Designing an antibody Fv against a DUF2442 domain-containing protein

Our target is a DUF2442 domain-containing protein: MFIKDGIAYAGEPVSGVKVIDAKVVNDLSMLVTFSTGETRLFDAAYLTKLPAFESLANRSVFDAFKIDRGVVTWNDGDIDVAPQEMYVKSFKYETVA

We start from this Fv, its heavy chain (HC) and light chain (LC) each numbered sequentially: VH: QVQLVQSGAEVKKPGASVKVSCKASGYTSTFYYMNWMRQAPGQGLEWMGWIFSPSDYPTYADKFQGRVTFTLDTSISTAYMELSRLRSDDTAVYYCARPDLTSPGYYFDYWGQGTLVTVSS VL: DVVMTQSPLSLPVTLGQPASISCRSSQSLLNGNGKTYLHWYLQKPGQSPQLLIYLASNRFSGVPDRFSGSGSGTDFTLKISRVEAEDVGVYYCMQTFEIQATFGQGTKLEIK

Every structure and binding outcome here is a computed prediction, not a measurement.

Step 1. HC Tyr33Arg + LC Phe97Ile is expected to help, and it becomes the reference, the design we build on and compare against. Like the tyrosine, HC Arg33 hydrogen-bonds to target Ser29, but it also forms a salt bridge with Asp43 and bonds to the backbone of Asp27 and Leu28. A cation plausibly suits this acidic patch. LC Ile97 adds a backbone hydrogen bond with target Arg59, so either mutation may contribute.

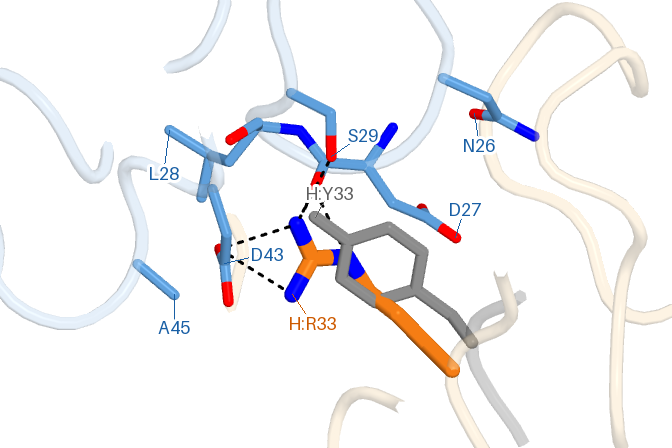
HC Tyr33Arg, with the old side chain gray, the new one orange, and target residues including Asp27, Ser29 and Asp43 blue. The close-ups each come from a single predicted structure, whose polar contacts are dashed; only those that persist from model to model count as bonds in the text.

Step 2. HC Leu101Ile + HC Asp109Ala + LC Asn31Ser scores below the reference and is dropped. HC residue 101 loses its backbone hydrogen bond with target Asn26. LC Asn31 bonds to target Asp63, which the shorter serine only grazes here. HC residue 109 makes no lasting target contact in either form.

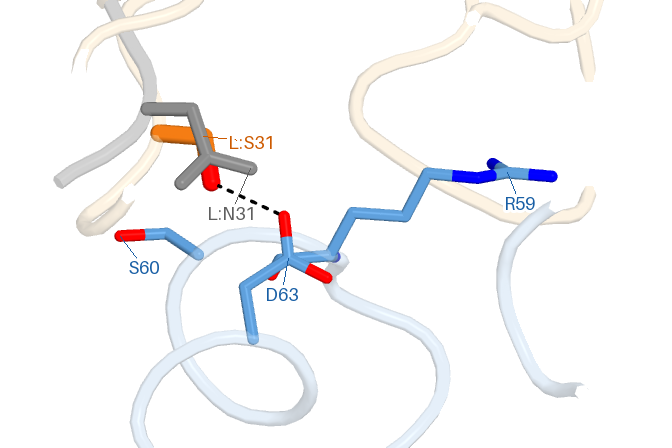
LC Asn31Ser beside target Arg59, Ser60 and Asp63.

Step 3. For HC Phe31Tyr + HC Ser55Val + HC Leu101Val, the predicted effect is strongly negative, so the reference stays. The variant cannot be placed reliably, leaving only the old contacts to read. HC Phe31 rests against target Leu41 and Tyr93, where a hydroxyl might be unwelcome, and valine cannot reproduce the side-chain bond from HC Ser55 to target Asp43.

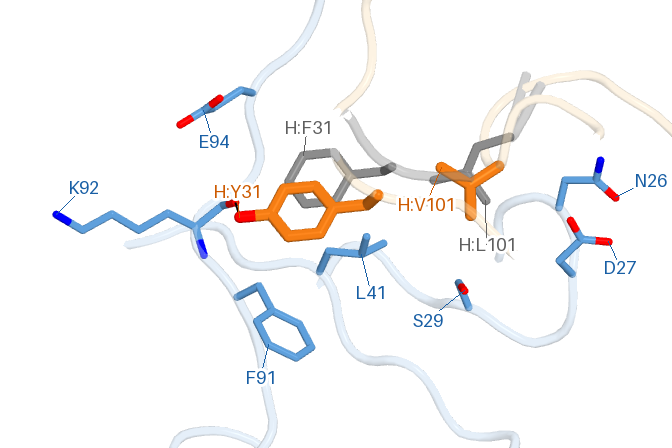
HC Phe31Tyr + HC Leu101Val near target Asn26, Leu41 and Phe91.

Step 4. HC Thr59Glu + LC Thr96Asp is expected to hurt, and we leave it behind. Both acids find salt bridges, the glutamate with target Lys49 and the aspartate with target Arg59. However, LC Glu98 and LC Ile99 lose contacts with that arginine, and HC Ser55 loses its bond to target Asp43. The new charge pairs may not repay those losses.

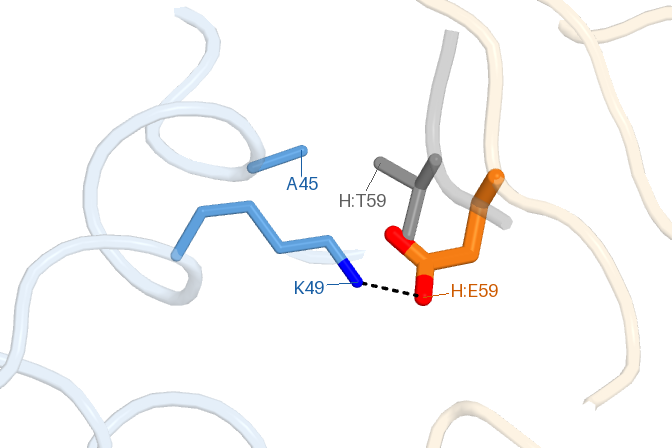
HC Thr59Glu beside target Ala45 and Lys49.

Step 5. With HC Ser55Arg + HC Tyr57Phe + HC Tyr106Leu, we expect a weaker binder and keep the reference. HC Arg55 trades the bond to target Asp43 for one to the backbone of target Lys89. HC Phe57 still lies against target Tyr46, and HC Leu106 keeps the tyrosine's packing partners. The contacts offer no clear culprit.

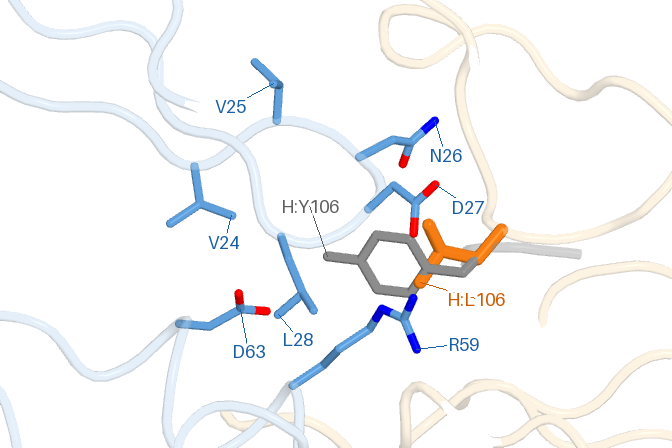
HC Tyr106Leu among target Asn26, Asp27 and Arg59.

Step 6. HC Arg33Asn + LC Asn33Lys scores far below the reference and is discarded. No dependable pose emerges. A short, neutral asparagine cannot replace the salt bridge from HC Arg33 to target Asp43, a likely cost, although the LC change near target Asp63 may also matter.

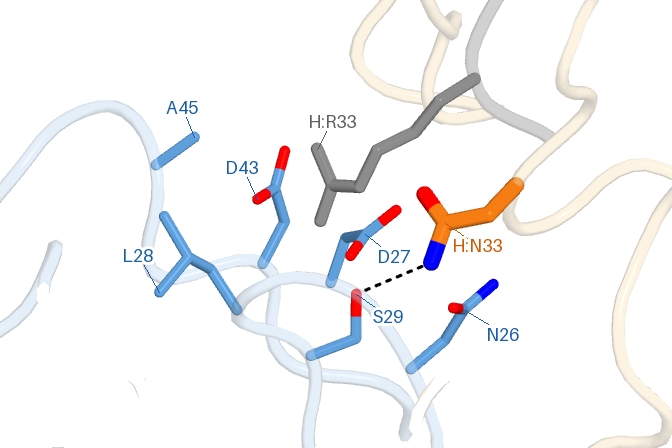
HC Arg33Asn with target Asp27, Ser29 and Asp43.

Step 7. The predicted effect of HC Asp56Gly + LC Glu98Met is positive, giving us a new reference. LC Met98 keeps the glutamate's contacts with target Asn58 and Arg59 and adds packing against Ala57. HC residue 56 has no steady partner before or after. Removing acids may also ease the approach to an aspartate-rich surface.

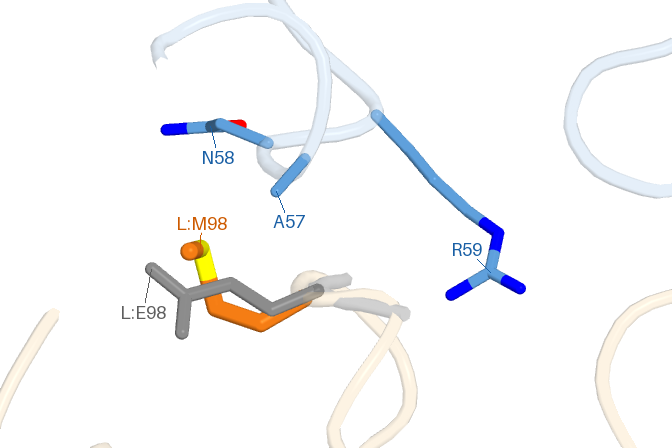
LC Glu98Met alongside target Ala57, Asn58 and Arg59.

Step 8. LC Thr96Trp scores about level with the reference and is not adopted. The backbone hydrogen bond to target Arg59 survives, and the indole now leans on that arginine, apparently without net benefit.

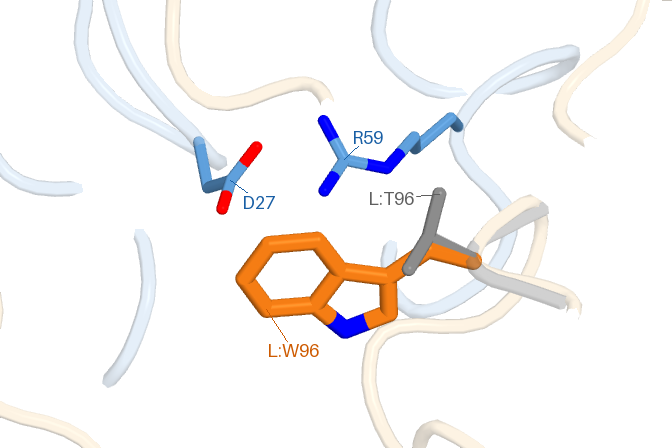
LC Thr96Trp near target Asp27 and Arg59.

Step 9. HC Arg33Lys is expected to give a stronger binder, and we carry it forward. Lysine keeps the salt bridge to target Asp43 and the bond to the Asp27 backbone, but gives up the Ser29 bond. Since this mutation comes alone, it suggests that a well-placed positive charge matters more here than a wide hydrogen-bond network.

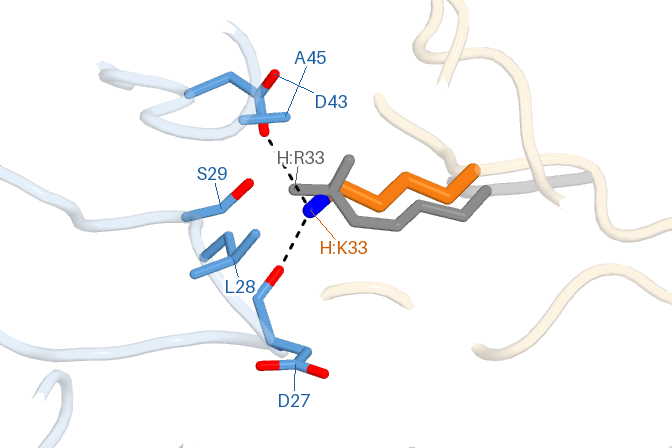
HC Arg33Lys with target Asp27, Ser29 and Asp43.

Step 10. HC Pro54Met + LC Tyr37Asn + LC Ile99Lys is predicted to make little difference, so the reference stands. HC Met54 meets target Phe91, as proline does. LC Asn37 loses the tyrosine's hydrogen bonds to target Arg59 and Asp63. LC Lys99 gains one to target Thr48 but approaches the like charge of target Lys49. Gains and losses may cancel.

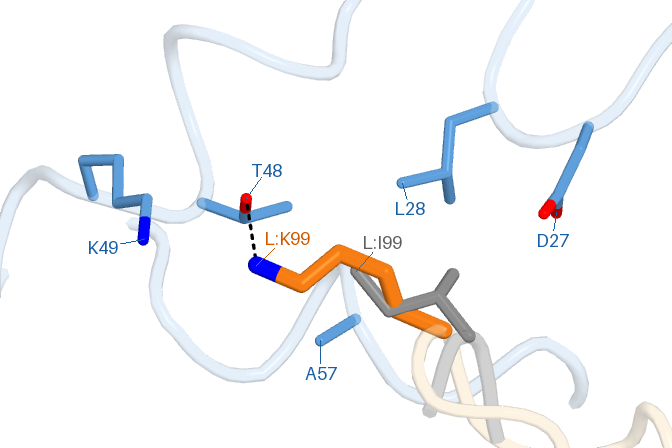
LC Ile99Lys among target Leu28, Thr48, Lys49 and Ala57.

Step 11. HC Lys33Arg + HC Thr102Leu + HC Tyr106Arg scores above the reference and replaces it. HC Arg106 adds a salt bridge with target Asp27, where tyrosine offers only packing. HC Leu102 settles against target Val25, which threonine hardly reaches. HC Arg33 regains its bond to target Ser29, but given step 9, the other two mutations are the likelier source of the gain.

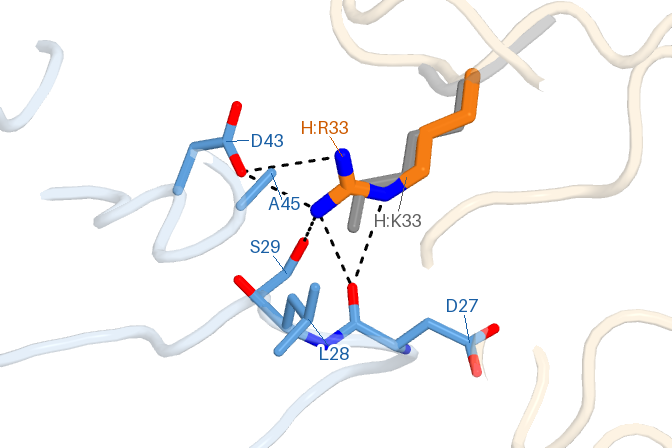
HC Lys33Arg beside target Asp27, Leu28, Ser29 and Asp43.

Step 12. HC Ser55Ile + HC Ser103Ile + LC Asn31Ser is expected to hurt greatly and is set aside. The mutated positions keep their respective target partners, Phe91, Asn26 and Asp63. Elsewhere, HC Trp50 comes away from target Leu28, and HC Pro54 from target Phe91. The branched isoleucines may disturb their loops, but the contacts do not explain so large a drop.

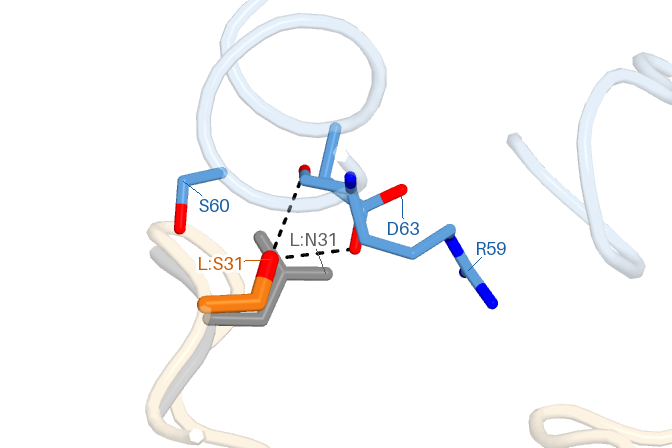
LC Asn31Ser near target Arg59, Ser60 and Asp63, with the old binder laid onto the new pose.

Step 13. HC Pro99Leu + LC Phe60Ala has a strongly negative predicted effect, and we keep neither. HC Leu99 newly reaches target Asp27, but HC Arg33, HC Trp50 and HC Tyr57 lose contacts with target Ser29, Leu28 and Ala45, respectively. Neither original residue steadily touches the target, so they may instead support the binding loops.

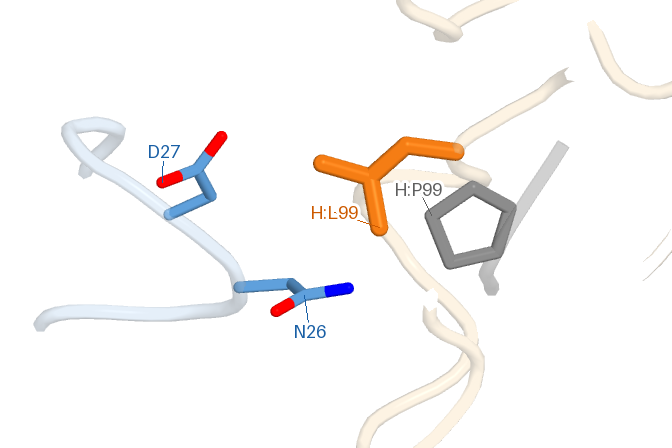
HC Pro99Leu next to target Asn26 and Asp27.

Step 14. HC Phe52Thr + HC Tyr57Asp is expected to be a weaker binder, so the reference holds. Aromatic packing against target Leu41, Phe91, Ala45 and Tyr46 disappears. HC Thr52 hydrogen-bonds to target Asp43, while HC Asp57 pairs with target Lys49 but sits near the like-charged Asp43. These polar contacts seem a poor exchange for the rings.

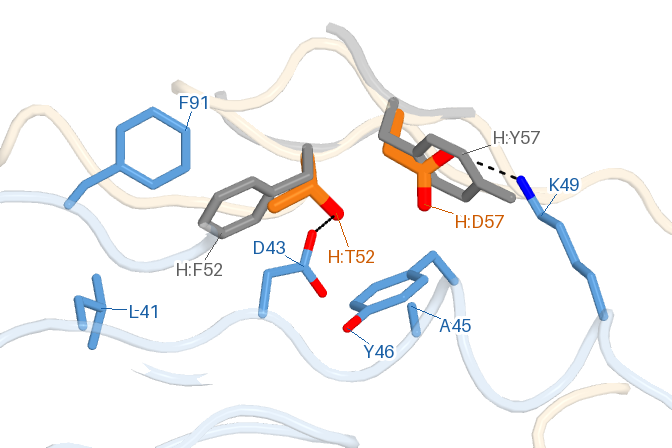
HC Phe52Thr + HC Tyr57Asp with target Leu41, Asp43, Tyr46, Lys49 and Phe91.

Step 15. HC Leu101Ile + LC Asn31Ser + LC Tyr37Gln is expected to help and becomes the reference. HC Ile101 exchanges a backbone bond to target Asn26 for packing, while HC Ser103 bonds more extensively to that asparagine and HC Leu102 reaches target Leu31. LC Ser31 keeps the bond to target Asp63 and joins LC Gln37 against target Arg59. Two of these mutations also appear in step 2, so accompanying mutations or the changed background probably account for the difference.

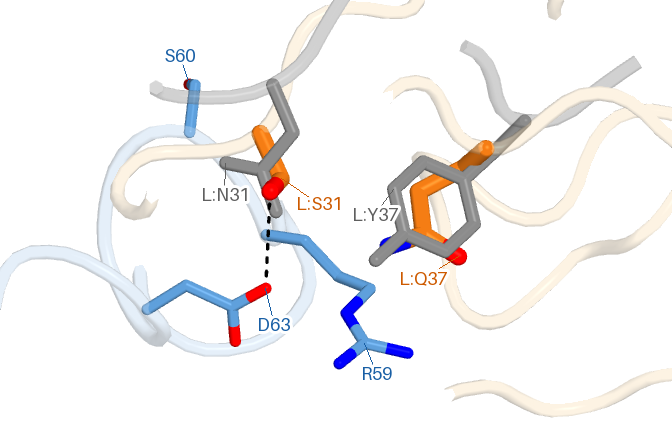
LC Asn31Ser + LC Tyr37Gln beside target Arg59, Ser60 and Asp63.

The best design is that of step 15, predicted to be a far stronger binder than the start. It carries HC Tyr33Arg + Asp56Gly + Leu101Ile + Thr102Leu + Tyr106Arg and LC Asn31Ser + Tyr37Gln + Phe97Ile + Glu98Met.

Here is its sequence: VH: QVQLVQSGAEVKKPGASVKVSCKASGYTSTFYRMNWMRQAPGQGLEWMGWIFSPSGYPTYADKFQGRVTFTLDTSISTAYMELSRLRSDDTAVYYCARPDILSPGRYFDYWGQGTLVTVSS VL: DVVMTQSPLSLPVTLGQPASISCRSSQSLLSGNGKTQLHWYLQKPGQSPQLLIYLASNRFSGVPDRFSGSGSGTDFTLKISRVEAEDVGVYYCMQTIMIQATFGQGTKLEIK

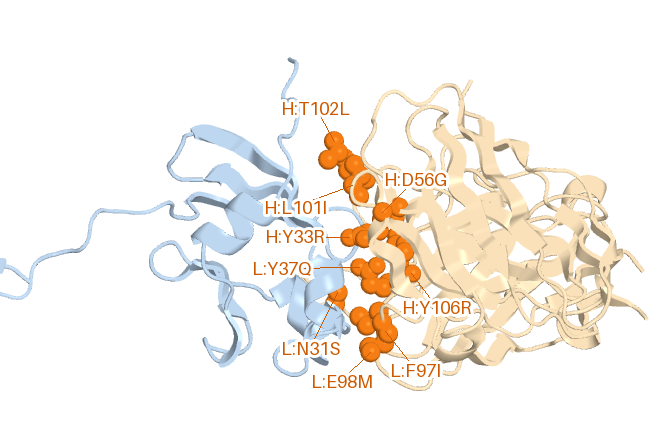
The final complex, with the target pale blue, the binder pale orange and side chains that differ from the start as orange spheres.

So what does this target want? The predictions favor positive charges facing its aspartates: lysine or arginine at HC 33 for target Asp43, and probably arginine at HC 106 for target Asp27. They favor keeping the aromatics HC Phe31, Trp50, Phe52 and Tyr57 over target Leu28, Leu41, Tyr46 and Phe91, with a hydrophobic residue at HC 102 and a small hydrogen-bonding one at HC 103 for target Asn26. On the light chain, they favor nonpolar residues at LC 97 to 99 along target Ala57 to Arg59, and a small polar residue at LC 31 for target Asp63.

Most of these preferences come from combined mutations and remain tentative. With that caution, the predictions argue against neutralizing HC 33, trading the aromatic rings for polar groups, disturbing possible loop supports such as HC Pro99, and adding salt bridges at the expense of existing contacts.